# Mutating a nanobody against the toxin CcdB

The starting design is a nanobody that sits against the Caulobacteraceae toxin CcdB using its framework, CDR2 and an acidic CDR3 loop.

Target sequence: MIRQYDVFNNPGASTRAKVPYVVVLQSHLFEALPTVVIAPLMRLEQSARASKVLVEVEFAGEGLVVNAAFLSHIEHRELGRSRGSLAAYEDDIRRAIDRLFTGF

Starting binder: QVQLQESGGGLVQAGGSLRLSCAASGTDVSKNYMGWYRQAPGKQREWVAGIDTDGIKTYADFVKGRFTISRDNAKNTVFLQMNSLKPEDTAVYYCNRRDDSPDDEDDPWGKGTQVTVSS

A model of the two together, with the target as the first chain:
Amino acid sequence: MIRQYDVFNNPGASTRAKVPYVVVLQSHLFEALPTVVIAPLMRLEQSARASKVLVEVEFAGEGLVVNAAFLSHIEHRELGRSRGSLAAYEDDIRRAIDRLFTGF
Amino acid sequence: QVQLQESGGGLVQAGGSLRLSCAASGTDVSKNYMGWYRQAPGKQREWVAGIDTDGIKTYADFVKGRFTISRDNAKNTVFLQMNSLKPEDTAVYYCNRRDDSPDDEDDPWGKGTQVTVSS
């Protein structure tokens, strides 16, 4: 079962060097849908650290950034096994999403 | 079980060079994404460079042509050639493979190798 804030390897080979993982933002209550909403976990860059819609995290011993402005979707079958969870960052991620959509 | 052992660190003056080695066992470096990472005191570990299964190399922006990642498949070893070293390059350097399959498990981090660049 895929849960909100579960982290997976990025299945897209062309972006994997700079975006090693993706995080699920969709609630598991919608697991009957064939797709799931995700955001990228990006490698740290100097310019990325200043934005209110970016969340700095530590995952798998690496400093990364959740980019809530780059939402996308993926079919459930494209995701492998969970590598862990960013549930500990739930408040920060929810605030970044709120800022993206409401401006606050 | 995969084991990665970093070596080649040391103390060097600014402008100097070092070559780091990552000897692997339990995995084939030519069949995995292999990366170098670094962690300075009080900072999160950050990615430095990577080499994919096709030999394509990628680098963090702060490298800017000063570092070169490579591998020797016969020795099952990945290298990081570091030139024009700066004091801000001072950190513990780690290698780690990144699973290039959605189903494979991440490896634990090793002890790393200390690089210290004096001004």

Numbering is sequential along each chain and follows no antibody scheme. Binder framework residues Tyr37, Gln44, Arg45 and Trp109 meet the target from Ala60 to Gly63, while binder Trp47 and CDR2 lie around target Ala17, Lys18 and Arg43. CDR3 runs past target Asn9, Pro20, Arg81 and Arg83.

Every structure and binding outcome here is computed, and none is measured. Each trial mutates the reference, meaning the best design so far, and is compared with it.

## Trial 1: p.Tyr33Trp, p.Thr58Ile and p.Glu105Thr

Binder Tyr33 in CDR1 has no steady target contact, Thr58 in CDR2 rests on target Ala17, and Glu105 in CDR3 lies against target Arg81. Would dropping this variant mean missing a better predicted binder?

Result: No, predicted binding declines, and the reference stays. The variant cannot be placed reliably on the target, and no single mutation can be blamed.

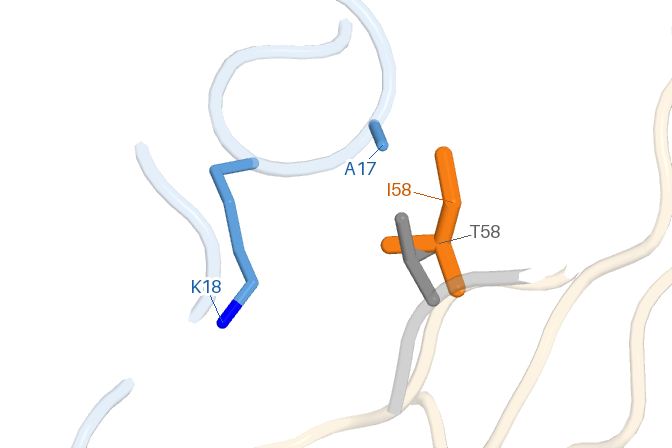
Binder p.Thr58Ile near target Ala17 and Lys18, with the old side chain gray, the new one orange and target residues blue. Throughout, dashed lines are the polar contacts of just the one model drawn; only those that persist from model to model count as bonds in the text.

## Trial 2: p.Asp99Tyr, p.Pro102Asp and p.Glu105Tyr

In CDR3, binder Asp99 forms a salt bridge with target Arg83 and a backbone hydrogen bond to target Asn9. The backbone of binder Pro102 bonds to target Arg81 and Arg83, and binder Glu105 touches that same Arg81. Is the predicted effect on affinity enhancing, neutral or detrimental?

Result: Strongly detrimental, so the reference is unchanged. No dependable pose emerges. Trading acids for aromatic rings near arginines may be costly, but the mutations are not separated here.

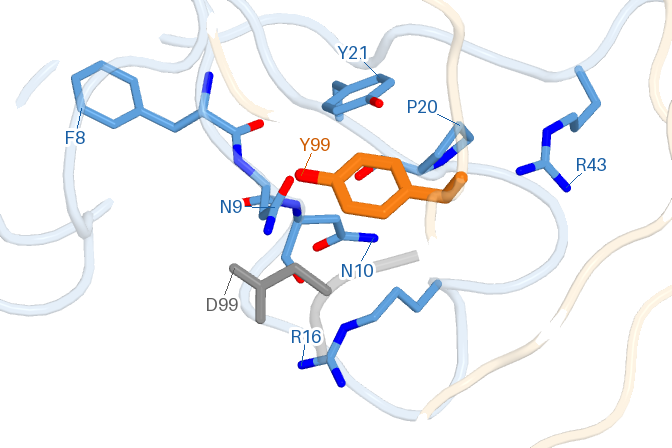
Binder p.Asp99Tyr with target residues including Asn9, Pro20 and Tyr21.

## Trial 3: p.Asp103Tyr

Binder Asp103 in CDR3 hydrogen-bonds through its backbone to target Arg81. Is predicted binding preserved with tyrosine here?

Result: No, it is greatly reduced, and the mutation is discarded. The variant has no well-defined position on the target. Since the old bond uses the backbone, aspartate may matter through loop shape or overall charge.

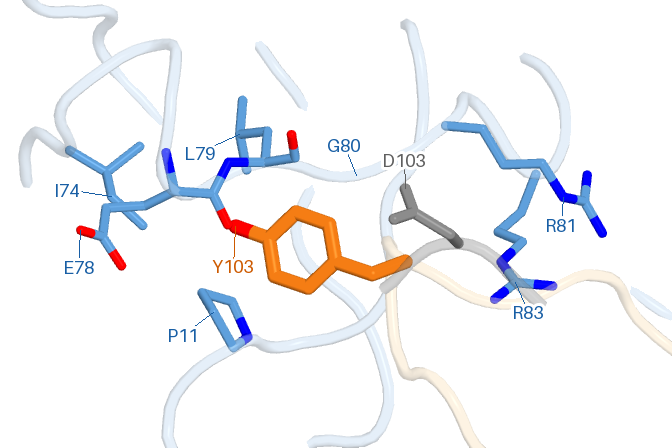
Binder p.Asp103Tyr with target residues including Gly80, Arg81 and Arg83.

## Trial 4: p.Pro102Trp and p.Asp104Trp

Binder Pro102 and Asp104 both make backbone hydrogen bonds to target Arg81 and Arg83. Is the binder improved by tryptophan at both positions?

Result: It appears not; predicted binding worsens, and the reference holds. The pose is uncertain, though the large rings may crowd the loop, which also loses a negative charge.

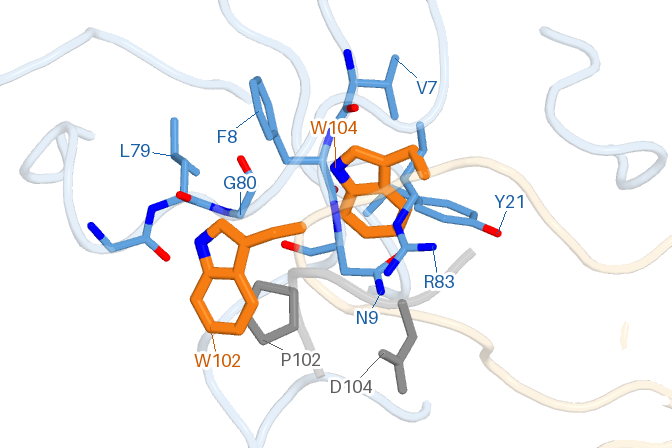
Binder p.Pro102Trp and p.Asp104Trp with target residues including Asn9, Gly80 and Arg83.

## Trial 5: p.Pro102Glu

Binder Pro102, whose backbone bonds to target Arg81 and Arg83, becomes a flexible, acidic residue. Is this likely to hurt the interaction?

Result: No, it is predicted to help greatly, and the variant becomes the reference. Glu102 only grazes target Arg81, and binder Ser101 loses its backbone bond to target Arg83, so the contacts do not explain the gain. Added negative charge near the arginines, or a freer backbone, may contribute.

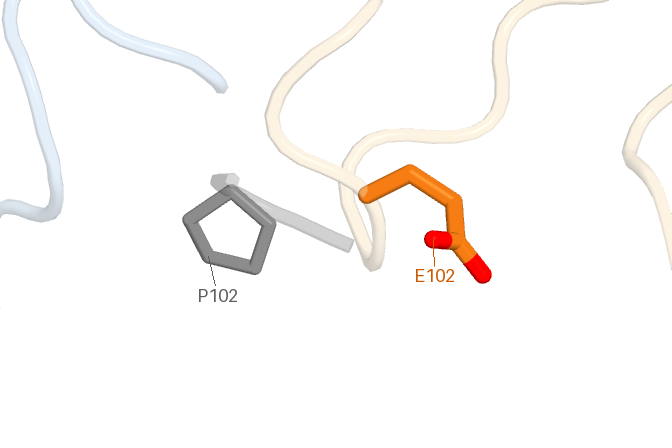
Binder p.Pro102Glu, with no target residue close enough to draw.

## Trial 6: p.Tyr59Ser

Binder Tyr59 in CDR2 makes a backbone hydrogen bond to target Lys18. How is predicted binding affected by the much smaller serine?

Result: It isn't, really, and the reference keeps tyrosine. Ser59 makes the same backbone bond, which suggests that the ring contributes little.

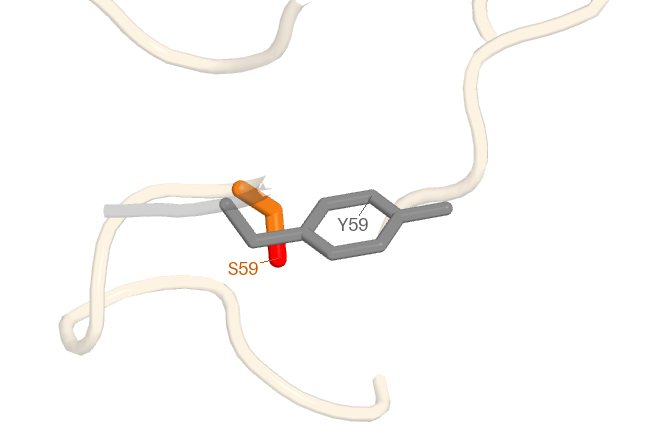
Binder p.Tyr59Ser, with no target residue within drawing range.

## Trial 7: p.Lys57Ile and p.Asp104Glu

Binder Lys57 in CDR2 has no steady target contact, and binder Asp104 now only brushes target Arg81. Would leaving this pair out mean missing a better predicted binder?

Result: Yes, keep it; it is predicted to bind better and becomes the reference. Ile57 also lacks a steady partner, but the Glu104 backbone bonds to target Arg81 and Arg83. Binder Ser101 regains its bond to target Arg83, and binder Glu102 gains one to target Asn9. The longer acid may seat the loop better, although removing the lysine's positive charge could also help.

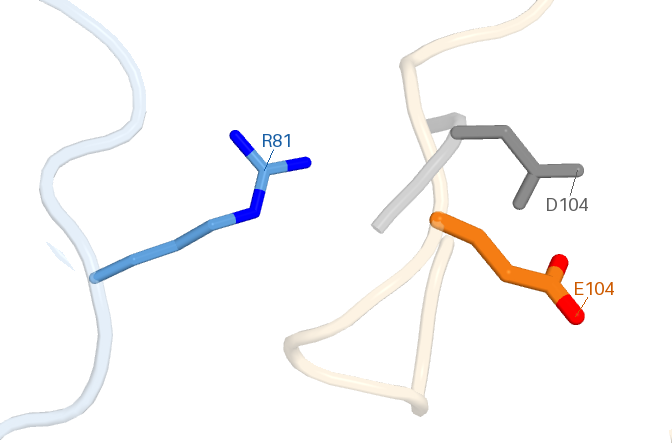
Binder p.Asp104Glu beside target Arg81.

## Trial 8: p.Lys31Thr

Binder Lys31 in CDR1 makes no lasting contact with the target. Is threonine predicted to be enhancing, neutral or detrimental for affinity?

Result: Neutral, and the mutation is not carried forward. Thr31 finds no steady partner either, probably because this position lies outside the interface.

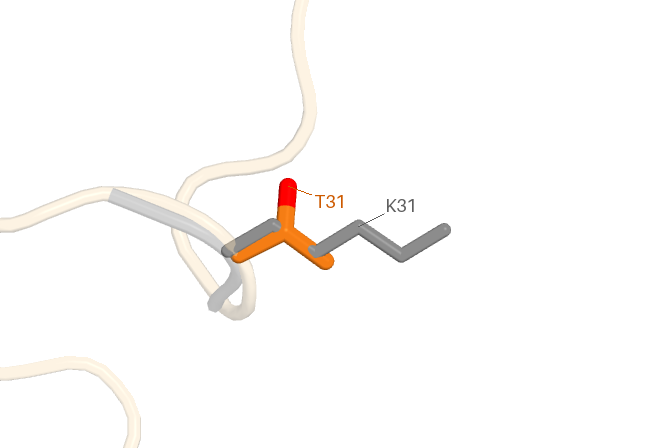
Binder p.Lys31Thr, with no target residue near enough to show.

## Trial 9: p.Thr58Arg, p.Tyr59Arg and p.Glu105Ile

Binder Thr58 rests on target Ala17, the backbone of binder Tyr59 bonds to target Lys18, and binder Glu105 skims target Arg81. Does this variant preserve predicted binding?

Result: No, it falls sharply, and the reference stays. No trustworthy pose is found. The new arginines might repel target Lys18, and isoleucine removes an acid near target Arg81, but these effects cannot be untangled.

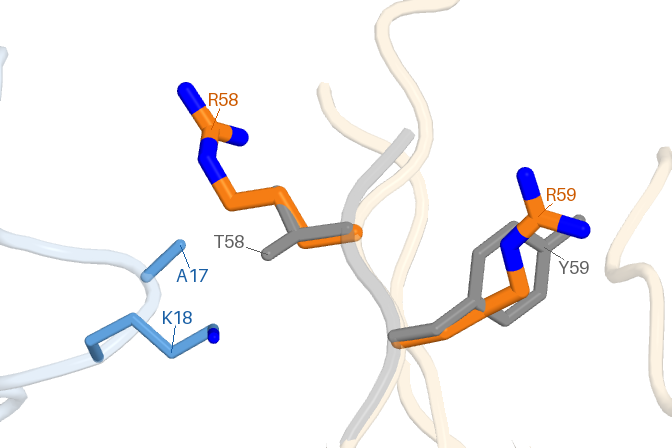
Binder p.Thr58Arg and p.Tyr59Arg with target Ala17 and Lys18.

## Trial 10: p.Glu102Trp

In the reference, binder Glu102 hydrogen-bonds to target Asn9 and Arg81, lies against target Gly80 and forms a salt bridge with target Arg83. Does tryptophan improve the binder?

Result: Apparently not; modelled binding weakens, so glutamate stays. Trp102 merely leans on target Asn9, and binder Ser101 loses its bond to target Arg83. The ring seems a poor substitute for the acid's polar network.

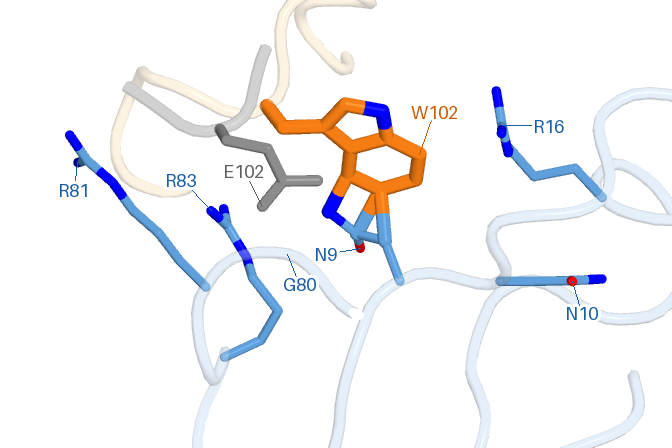
Binder p.Glu102Trp with target residues including Asn9, Arg81 and Arg83.

## Trial 11: p.Glu102Pro

This mutation restores the starting proline where binder Glu102 engages target Asn9, Gly80, Arg81 and Arg83. Is the reversal likely to hurt the interaction?

Result: Yes, it is predicted to hurt, and the reference is retained. Pro102 has no steady target contact. Proline can form no salt bridge and restricts the backbone, either of which could explain the preference for glutamate.

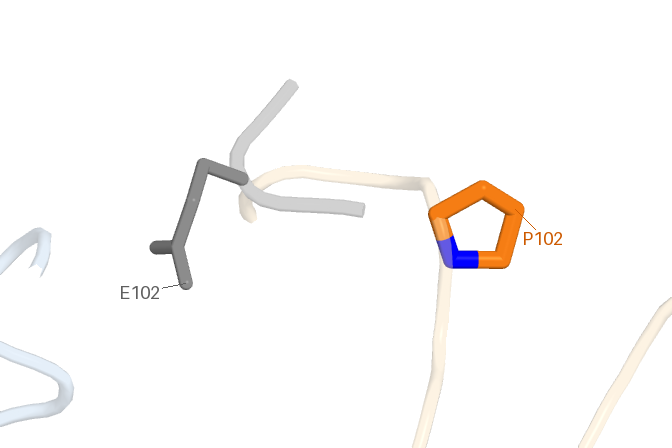
Binder p.Glu102Pro, with no target residue close enough to appear.

## Trial 12: p.Asp99Tyr

Binder Asp99 now makes only light contact with target Asn9 and Arg83. How does tyrosine, introduced on its own, affect predicted binding?

Result: Negatively, so the reference stands. Tyr99 settles against target Pro20, but binder Ser101 loses its bond to target Arg83, and binder Glu102 loses its bond to the backbone of target Arg81. The ring's bulk may displace the rest of the loop.

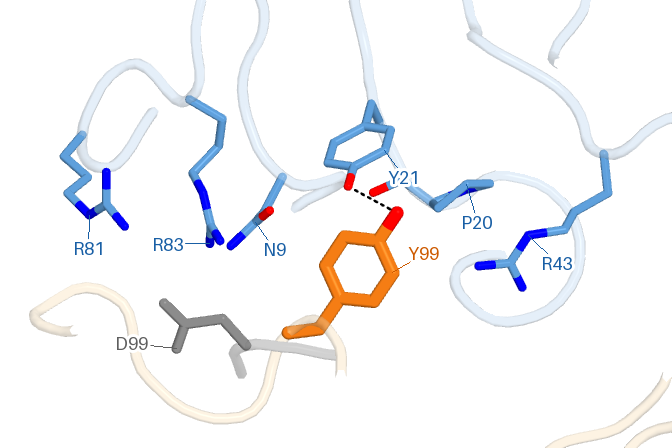
Binder p.Asp99Tyr with target residues including Asn9, Pro20 and Arg83.

## Trial 13: p.Arg98Ser

Binder Arg98 in CDR3 lies against target Pro20 and hydrogen-bonds to its backbone. Would skipping the serine variant mean missing a better predicted binder?

Result: No, drop it; computed binding declines. Ser98 has no steady target contact, and binder Ser101 loses its bond to target Arg83. Serine is probably too short to span the gap that arginine crosses.

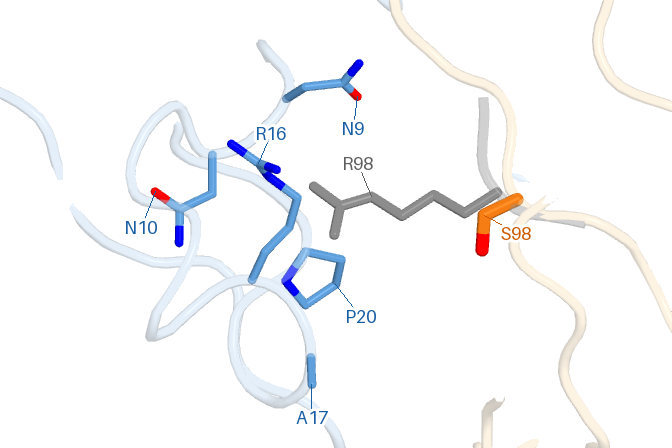
Binder p.Arg98Ser with target residues including Asn9, Ala17 and Pro20.

## Trial 14: p.Thr58Ile, p.Asp99Arg and p.Ser101Lys

Binder Thr58 touches target Ala17, binder Asp99 brushes target Asn9 and Arg83, and the backbone of binder Ser101 bonds to that arginine. Should the predicted effect on affinity be classed as enhancing, neutral or detrimental?

Result: Detrimental by a wide margin, leaving the reference in place. The binding geometry is unresolved. Repulsion between a more positive CDR3 and the target's arginines is plausible, though no mutation is isolated.

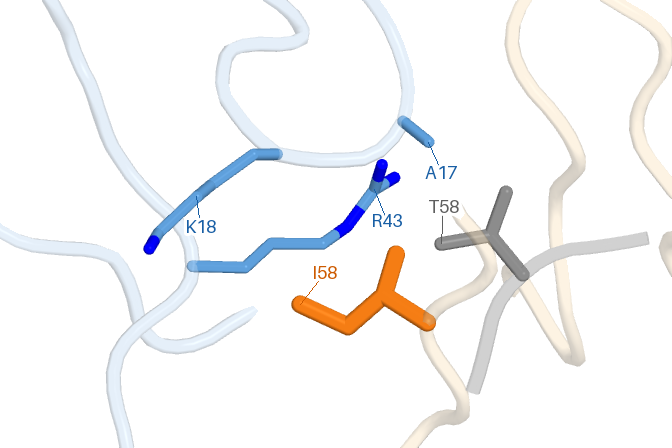
Binder p.Thr58Ile with target Ala17, Lys18 and Arg43.

## Trial 15: p.Thr58Tyr and p.Glu104Trp

Binder Thr58 sits on target Ala17, and binder Glu104 bonds through its backbone to target Arg81 and Arg83. Is predicted binding preserved with aromatic residues at both positions?

Result: No, it is reduced, and neither mutation is kept. Both new residues retain the old contacts, and Trp104 also presses against target Arg83. However, binder Glu102 loses its hydrogen bonds to target Asn9 and the Arg81 backbone. That disturbance, or the lost charge, may outweigh the extra packing.

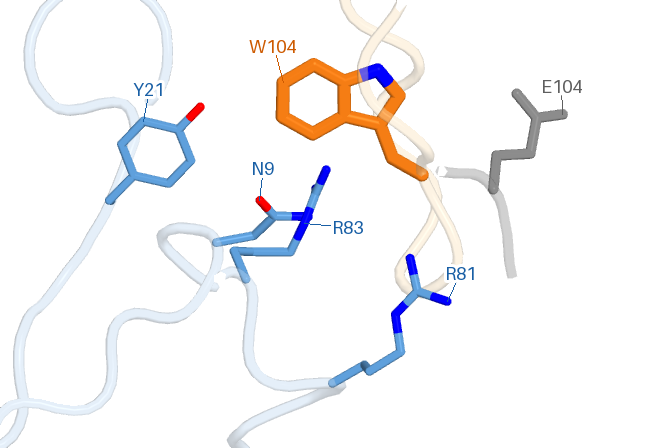
Binder p.Glu104Trp with target Asn9, Tyr21, Arg81 and Arg83.

## Trial 16: p.Asp99Ser, p.Asp100Glu and p.Asp106Tyr

In CDR3, binder Asp99 lightly touches target Asn9 and Arg83, binder Asp100 has no steady partner, and binder Asp106 forms a salt bridge with target Arg83. Is the binder improved by this combination?

Result: It appears so; predicted binding strengthens, and the variant becomes the reference. Ser99 and Glu100 make no steady target contacts, while Tyr106 hydrogen-bonds to target Asn9 and Arg83 and nestles against target Tyr21, Ala60 and Arg83. Binder Arg45 gains a bond to the backbone of target Gly61, and binder Arg98 gains one to target Tyr21, although binder Ser101 loses its bond to target Arg83. Tyrosine's mix of packing and hydrogen bonding may repay the lost salt bridge, but the gain belongs to the mutations together.

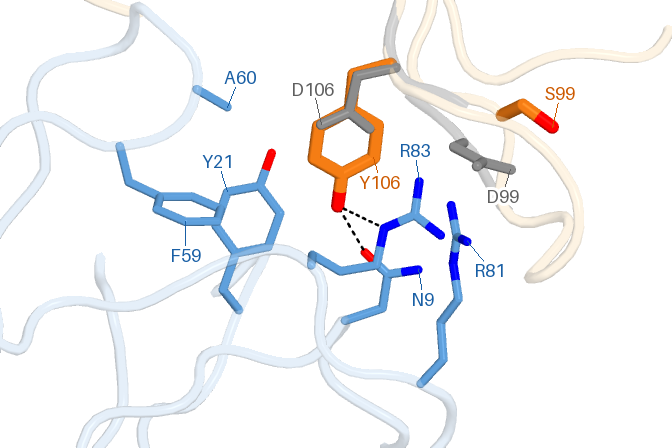
Binder p.Asp106Tyr and p.Asp99Ser with target residues including Asn9, Tyr21, Ala60 and Arg83.

## The final design

The best design is the trial 16 variant, which is predicted to bind far better than the start and has a confidently modelled interface. It carries p.Lys57Ile, p.Asp99Ser, p.Asp100Glu, p.Pro102Glu, p.Asp104Glu and p.Asp106Tyr.

Final binder: QVQLQESGGGLVQAGGSLRLSCAASGTDVSKNYMGWYRQAPGKQREWVAGIDTDGIITYADFVKGRFTISRDNAKNTVFLQMNSLKPEDTAVYYCNRRSESEDEEYDPWGKGTQVTVSS

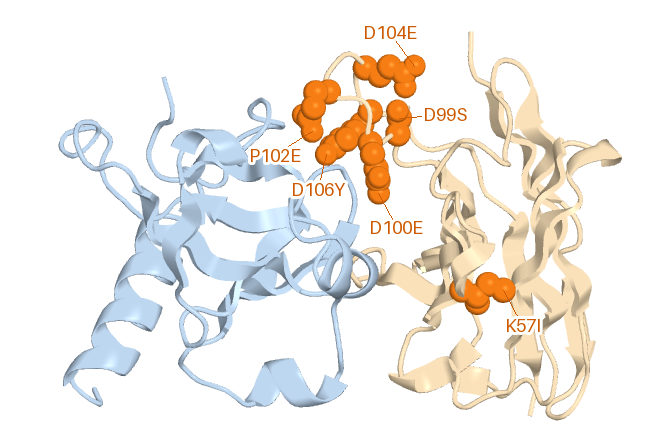
The whole final complex, with the target pale blue, the binder pale orange and side chains that differ from the start as orange spheres.

## What this target wants from a binder

The predictions favor an acidic stretch of CDR3 facing target Arg81 and Arg83. The clearest case is binder Glu102, which outperforms proline and tryptophan and, in the final model, pairs with target Arg83 and bonds to target Asn9 and Arg81. Single mutations also support keeping binder Asp103 over tyrosine, although it has no steady contact in the final model, and the long Arg98, which ends up bonding to target Tyr21 and the Ala60 backbone.

Binder Glu104, a small Ser99 and an aromatic, hydrogen-bonding Tyr106 are favored only as parts of combinations. Binder Glu105 forms a salt bridge with target Arg81 in the final model but is never mutated alone.

Binder Tyr37, Gln44, Arg45, Trp47 and Trp109 supply framework packing and backbone hydrogen bonds in both the starting and final models, with no alternatives tested. In CDR2, Thr58 stays against target Ala17, and position 59 reaches target Lys18 through its backbone with either tyrosine or serine.

The predictions disfavor large aromatic residues at binder positions 99, 102 and 103 and, on the evidence of combinations, at 104. They also disfavor the combinations that bring positive side chains toward target Lys18 or Arg83. Added packing appears worthwhile only where it leaves the polar contacts of binder Glu102 largely intact.